Mutations in a nanobody designed against a PadR family regulator

The target was a PadR family transcriptional regulator from Mogibacterium, possibly a single domain of it.

Target sequence: MKNDKLSGNTEMLVLNLLNEKDMYGYEIIATLRQRSENVFDLKTGTLYPLLHQLEKKKYLKAYEQEVGGKRRKYYSITALGRAFVKEKELQWKVYMKAVNQVIDGK

Starting nanobody, numbered sequentially along the chain: EVQLVESGGGLVQPGGSLRLSCAASDYISSFDEMGWYRQAPGKGREFVAAILRSGLTFYADSVKGRFTISRDNSKNTVYLQMNSLRAEDTAVYYCAAERIESDVGKYWGQGTQVTVSS

Here is the predicted structure of the unmutated complex.
Amino acid sequence: MKNDKLSGNTEMLVLNLLNEKDMYGYEIIATLRQRSENVFDLKTGTLYPLLHQLEKKKYLKAYEQEVGGKRRKYYSITALGRAFVKEKELQWKVYMKAVNQVIDGK
Amino acid sequence: EVQLVESGGGLVQPGGSLRLSCAASDYISSFDEMGWYRQAPGKGREFVAAILRSGLTFYADSVKGRFTISRDNSKNTVYLQMNSLRAEDTAVYYCAAERIESDVGKYWGQGTQVTVSS
């Protein structure tokens, strides 16, 4: 029996933010928290292993950049990551429609 | 050594159009993605548009419906057609290219200035 705790929804959400621009780890956490009105409040201990897995899947790459005298590790979505997000968003929309139809009796 | 050279920037009135070009030193078919980013004064570099090897395209919400990315493999060039330009589109526009399997991050051009002013 497969344990899928690396939900595609969490991967999709993080990669979706990176579609807008490259971000460093705390920026991803803060942006996700703000946009979800605190529903998605990832801790660093959850986020960085997820980013490592996405890097291994080649959905994103990491690089270092110095900004304002601080060296930060930035993450950039790849062509594979963009394609993954698009497919997952389509699947999510189909799923949500089906759920709402059952709940609403349609 | 990959080099990207942008052209087509300039000064344009609001509502106007510009077409940016990006010429690559390697075949553009060798990249998994080519695209455009922009940076306004005092802001970070933000995504504008991308085209994947497959032909699939992506756009930032702020430019969707106004900008079109395209490519011509025979001319080894990627284009950004920018219509209905607004003051907020004023920025330096950078061409970017990526190979997923490369250890090098994105390749970047030097940028071309686009200024939208009445």

All structures and effects on binding described here were computed, not measured, and are at best reasonable estimates.

Within the binder, E33R+L52Y was predicted to decrease affinity sharply from that of the starting design, the initial incumbent. E33 in CDR1 had formed a salt bridge with target R82, and L52 in CDR2 had packed against target A79. The candidate could not be placed reliably on the target. An arginine facing R82 would probably be repelled, and tyrosine may have been too bulky beside A79, but the two effects were not separated.

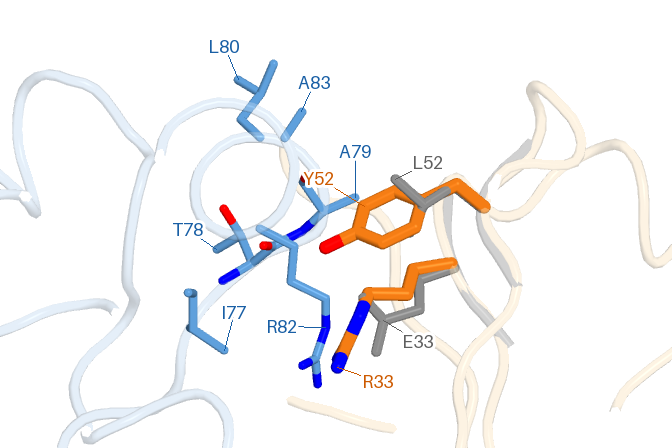
E33R+L52Y laid onto the earlier pose near target A79 and R82, with old side chains in gray, new ones in orange and target residues in blue. In every panel, a dashed line is a polar contact in that particular model; the text follows the consensus of the predictions, so the two can differ.

For E98Y, the affinity prediction was a steep decline from the incumbent. E98 in CDR3 had rested against target T78 and donated or accepted a hydrogen bond at the backbone of target A79. With tyrosine, no credible complex emerged, suggesting that a large, rigid ring fitted poorly in this space.

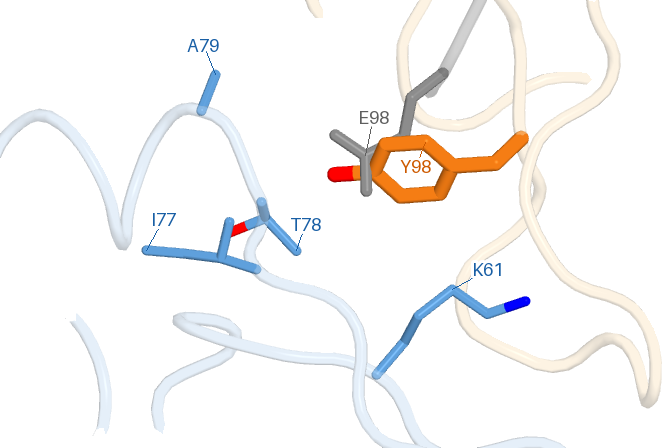
E98Y near target K61, T78 and A79.

The expected effect of E33D+T57P on affinity was strongly detrimental. Aspartate kept the charge of E33 but shortened its reach toward target R82. T57 in CDR2 had only grazed target K86, although proline there could have distorted the backbone. The binding mode became uncertain, and either mutation could have been responsible.

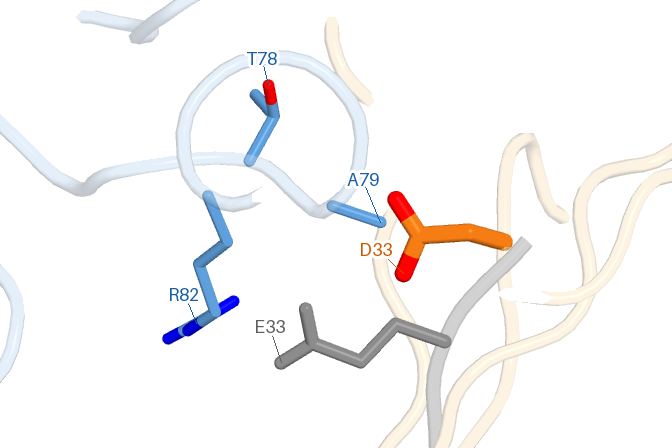
E33D beside target T78, A79 and R82.

I100V was a predicted gain for binding and became the incumbent. I100 in CDR3 had packed against target K58 and L80 and made a backbone hydrogen bond to target K61. Valine kept these contacts and added packing on target A79, while binder E98 gained a salt bridge with target K61. The smaller branched side chain may have let the loop settle closer in this pose.

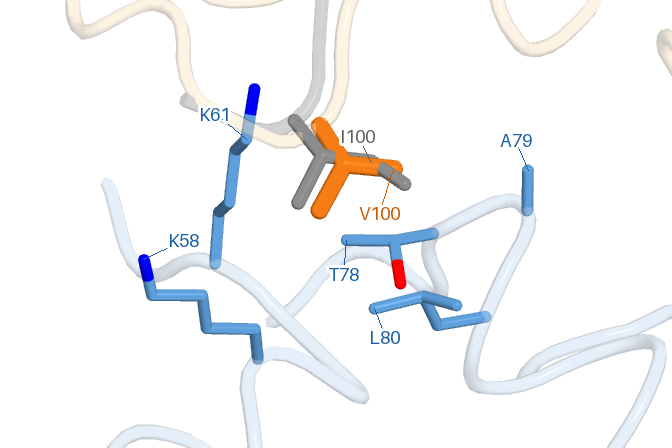
I100V among target K58, K61, A79 and L80.

The D32W+L56E change was computed to lower affinity greatly. In the incumbent, D32 in CDR1 made only marginal contact with target A79, as did L56 in CDR2 with target K86. Glutamate might have complemented that lysine, and tryptophan added considerable bulk, but the candidate had no dependable pose. Such slight original contacts did not explain the size of the loss.

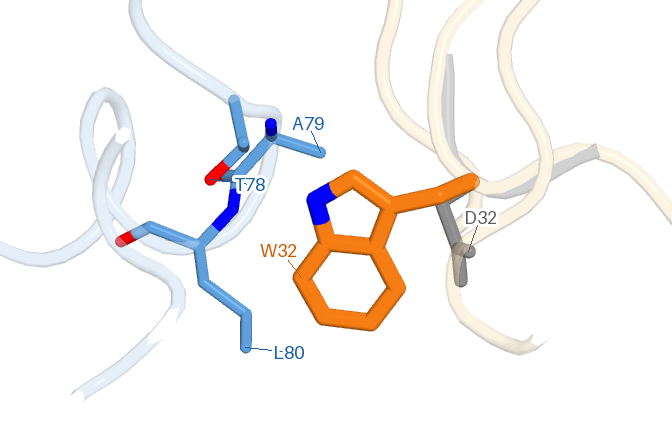
D32W laid onto the earlier pose near target T78, A79 and L80.

With F58L+G105R, predicted affinity fell far below that of the incumbent. F58 in CDR2 had packed against target R82 and K86, whereas G105 in CDR3 had no consistent contact. The modelled complex was unreliable. Leucine removed a flat ring suited to lying against long basic side chains, and arginine added positive charge near an already basic surface, so both were plausible causes.

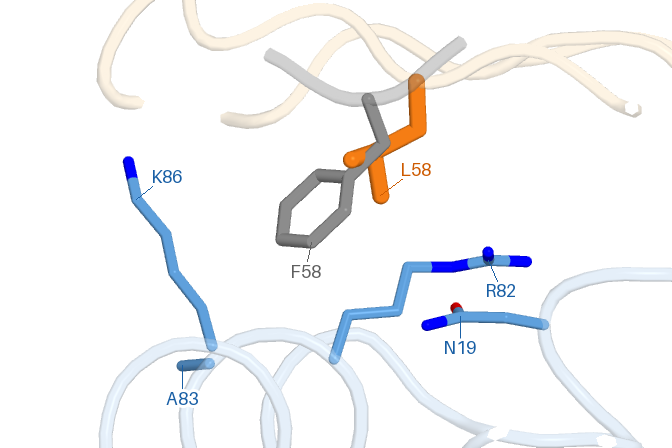
F58L near target R82, A83 and K86.

The modelled effect of L56V+G105F on affinity was detrimental. V56 packed against target K86, which leucine had hardly reached, and F105 made new contacts with target K61, Y63 and S76. However, the salt bridge between binder E98 and target K61 disappeared. The added packing apparently did not compensate for that loss or for the reduced flexibility of a loop without its glycine.

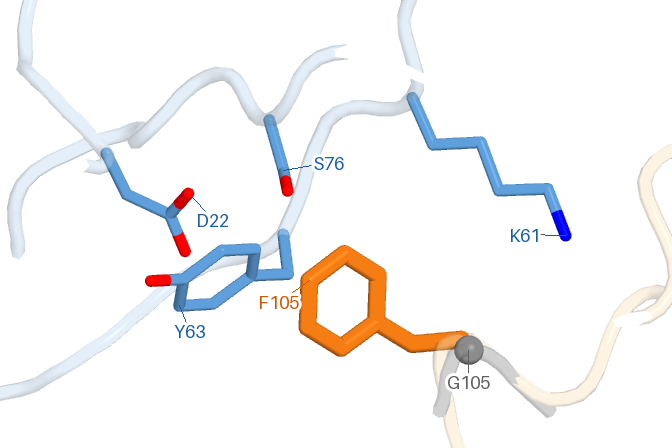
G105F beside target K61, Y63 and S76.

F58E was a large predicted loss for binding. It removed the ring that had lain against target R82 and K86, and no well-defined complex remained. An acid would seem a natural partner for these basic residues, but in this background its charge apparently could not replace the packing.

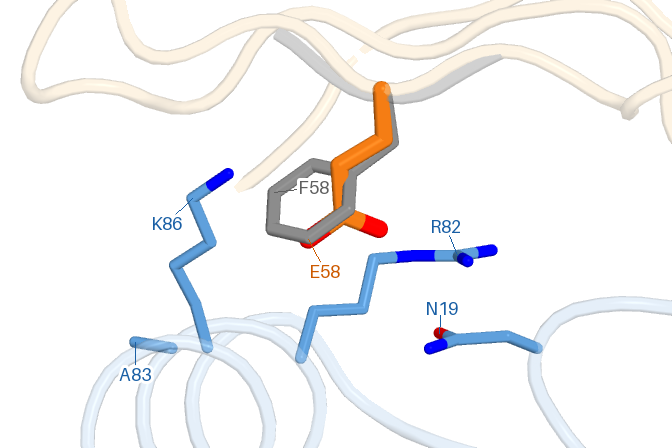
F58E laid onto the earlier pose near target R82 and K86.

Within the binder, F58E+E98L was predicted to increase affinity, and this candidate became the incumbent. The pose shifted, with binder E58 both packing against target R82 and forming a salt bridge to it. L98 gave up the salt bridge to target K61 but packed against that lysine and target T78. Binder K106 gained a salt bridge with target D22 and packing on target Y63. Meanwhile, target R82 lost its packing with binder E33 and F47 and its hydrogen bond with binder Y37.

Because F58E alone had fared so badly, E98L evidently changed its effect, perhaps by favoring a pose in which the glutamate could engage the arginine. E98L was not tested alone.

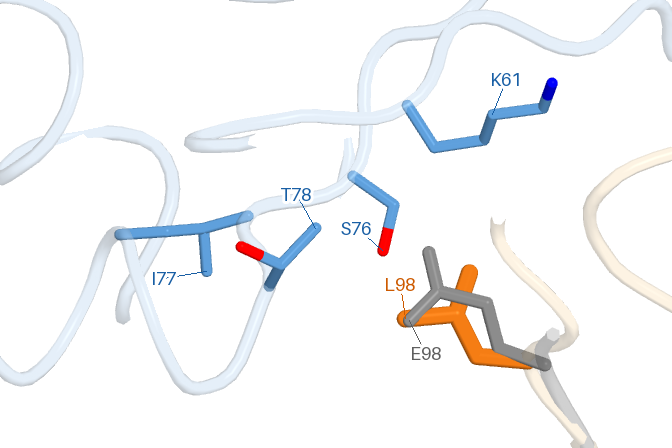
E98L near target K61 and T78, with the old binder laid onto the new pose.

For L98R+G105E, the computed affinity dropped steeply from that of the new incumbent, and the binder had no convincing placement. Arginine replaced the leucine packed against target K61 and T78, probably bringing like charges together. G105 had only brushed target K61, and any attraction offered by glutamate there was insufficient to sustain the pair.

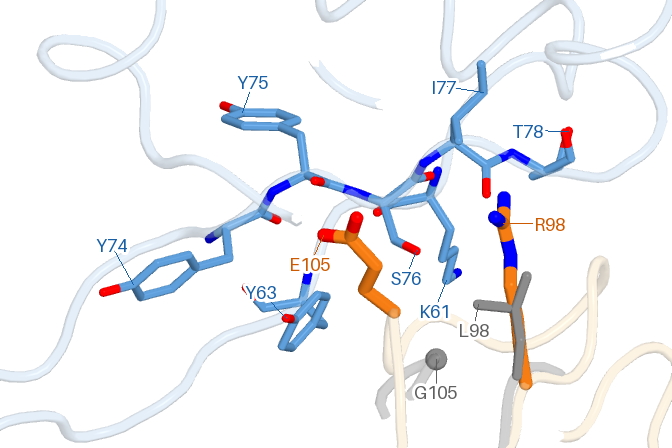
L98R+G105E laid onto the earlier pose near target K61, Y63, S76 and T78.

The predicted effect of V100E on affinity was severely detrimental. In the shifted pose, V100 contributed a backbone hydrogen bond to target K61, which glutamate could in principle have kept. Nevertheless, the complex was no longer modelled with confidence. The backbone contact did not explain this, although a charged group may have been costly in a position partly shielded by the target.

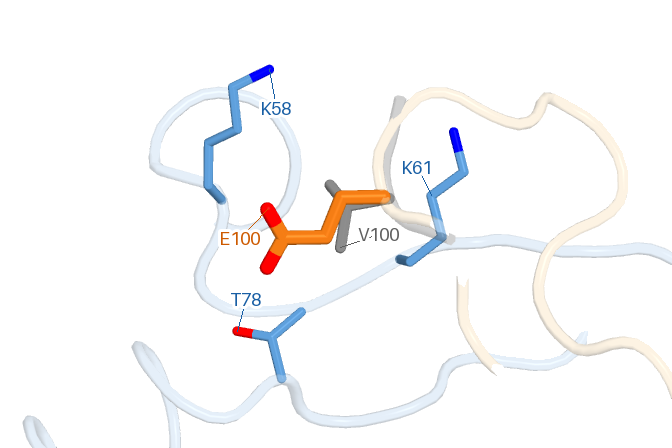
V100E laid onto the earlier pose near target K58, K61 and T78.

K106F was a major expected loss for binding. K106 in CDR3 had formed a salt bridge with target D22, packed against target Y63 and S76, and hydrogen-bonded to S76. Phenylalanine could supply packing but neither polar interaction, which probably explained why the candidate found no settled pose.

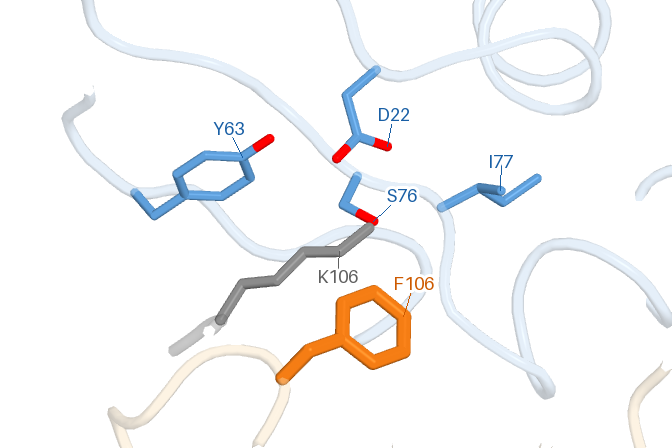
K106F beside target D22, Y63 and S76.

The R99K+G105N change was predicted to decrease affinity markedly, and it left the binder's position unresolved. Both CDR3 residues had been at the fringe of contact with target K61, so direct interactions offered little explanation. Loop shape may have mattered more, since glycine tolerates backbone angles that are harder for other residues, but R99K could not be excluded as the cause.

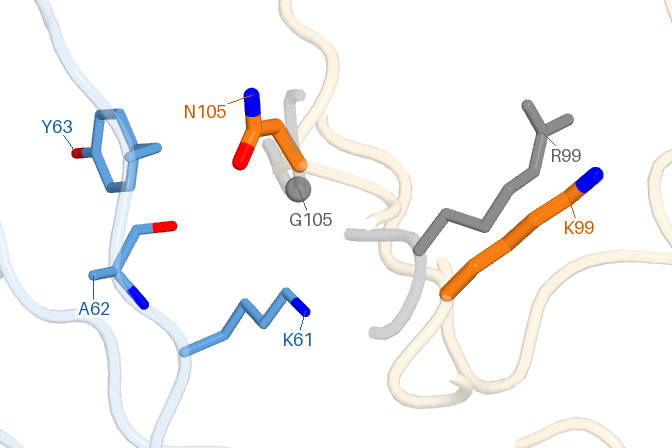
R99K+G105N near target K61, A62 and Y63.

With L98I+V104A, the affinity prediction was again far below the incumbent's. Where leucine had packed against target K61 and T78, isoleucine scarcely reached K61. Alanine at CDR3 position 104 lost valine's faint contacts with target A62 and Y63. Binder E33 gained a hydrogen bond to the backbone of target A79, and binder V100 packed against target K58, without offsetting the decline. The lost packing suggested that shape mattered at position 98 as well as hydrophobicity, although V104A may have contributed.

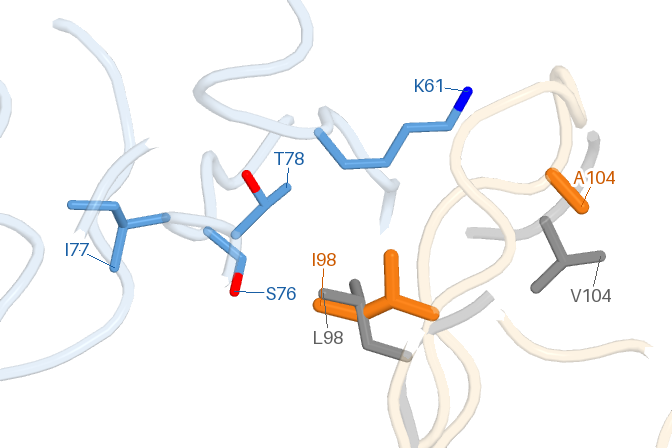
L98I+V104A, shown with target K61, S76 and T78.

The computed effect of S102Y+K106M on affinity was strongly detrimental, with no trustworthy pose. S102 in CDR3 had made a backbone hydrogen bond to target K61, which a bulky tyrosine might have disturbed. Methionine resembled lysine in shape but lacked the charged tip that engaged target D22 and S76. The result agreed with K106F, without isolating either mutation.

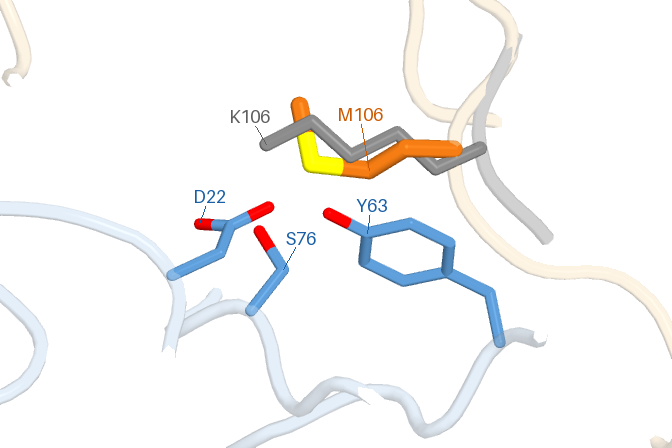
K106M laid onto the earlier pose near target D22, Y63 and S76.

L52I+V100I was a predicted gain for binding and replaced the incumbent. I52 packed against target A79, as leucine had. I100 kept the backbone hydrogen bond to target K61 and added packing on target T78, and binder E58 gained a salt bridge with target K86. This restored the starting residue at position 100. The shifted pose may have had room for the longer side chain, although the gain could also have come from L52I.

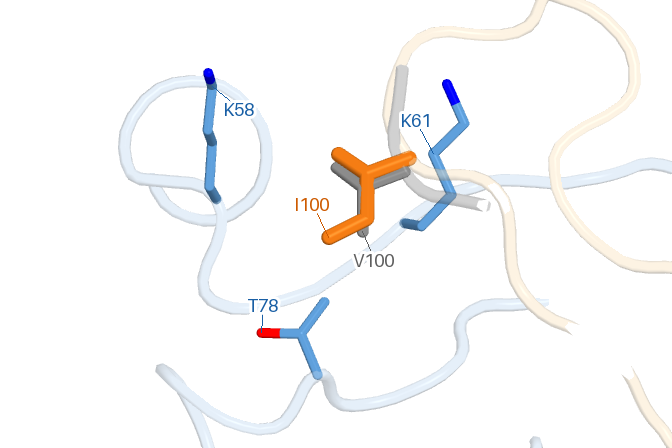
V100I near target K58, K61 and T78.

Within the binder, K106R was expected to decrease affinity, and the incumbent was kept. Arginine retained the hydrogen bond to target S76 and added one to the backbone of target I77, but it lost the D22 salt bridge and Y63 packing and lay close to the like charge of target R82. The pose shifted, giving binder E33 a hydrogen bond to the target A79 backbone, binder F47 packing on R82, and binder D61 a salt bridge with target K86. In exchange, binder F47 lost its backbone hydrogen bond with target E20, binder I52 left A79, and binder E58 lost its bridge to K86. Positive charge alone thus appeared insufficient at position 106.

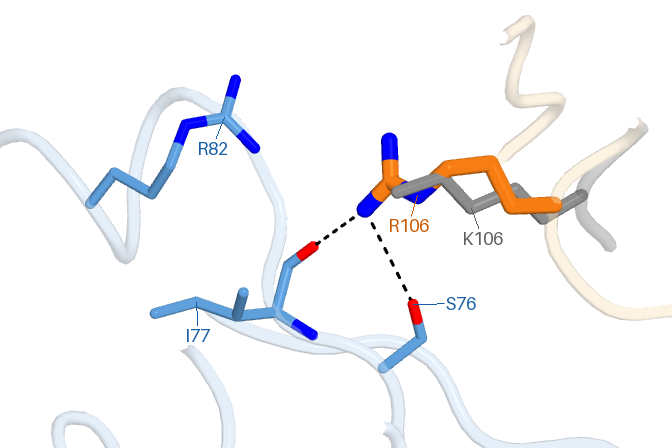
K106R near target S76, I77 and R82, with the old binder laid onto the new pose.

The best design overall was the L52I+V100I candidate, which differed from the start by L52I+F58E+E98L. Its interface was modelled with confidence, and its predicted binding was far better than that of the starting nanobody.

Final sequence: EVQLVESGGGLVQPGGSLRLSCAASDYISSFDEMGWYRQAPGKGREFVAAIIRSGLTEYADSVKGRFTISRDNSKNTVYLQMNSLRAEDTAVYYCAALRIESDVGKYWGQGTQVTVSS

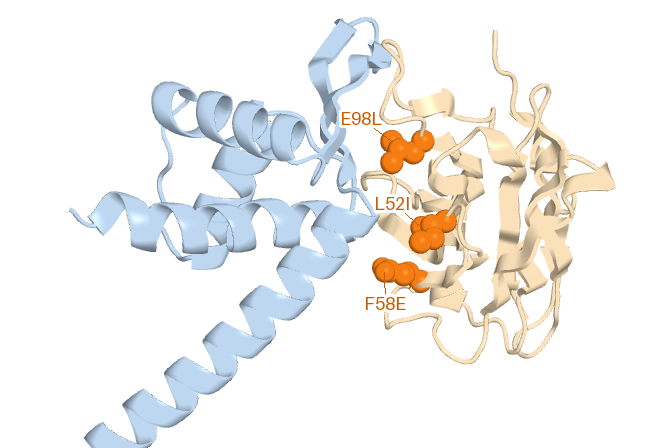
The whole final complex, with the target in pale blue, the binder in pale orange and side chains that differ from the start as orange spheres.

Taken together, the predictions favored acidic binder side chains facing the target's basic helix: E33 and E58 paired with target R82, and E58 also with target K86. Glutamate at position 58 was favorable only in the company of L98, which packed against target K61 and T78. Medium-sized aliphatic residues suited position 52, against target A79, and position 100, where the choice between valine and isoleucine appeared to depend on context. CDR3 held target K61 through backbone hydrogen bonds from I100 and S102, while E101 paired with target K58. Position 106 favored lysine, which engaged target D22, Y63 and S76. The framework also contributed, through a backbone hydrogen bond from F47 to target E20 and through packing and hydrogen bonds from W108 to target Y63 and Q65.

The predictions disfavored tyrosine at binder position 98, glutamate at 100, and phenylalanine or arginine at 106. Candidates that replaced E33 or G105, or exchanged L98 for arginine or isoleucine, also fared poorly, although each carried a second mutation and so gave weaker grounds for avoidance.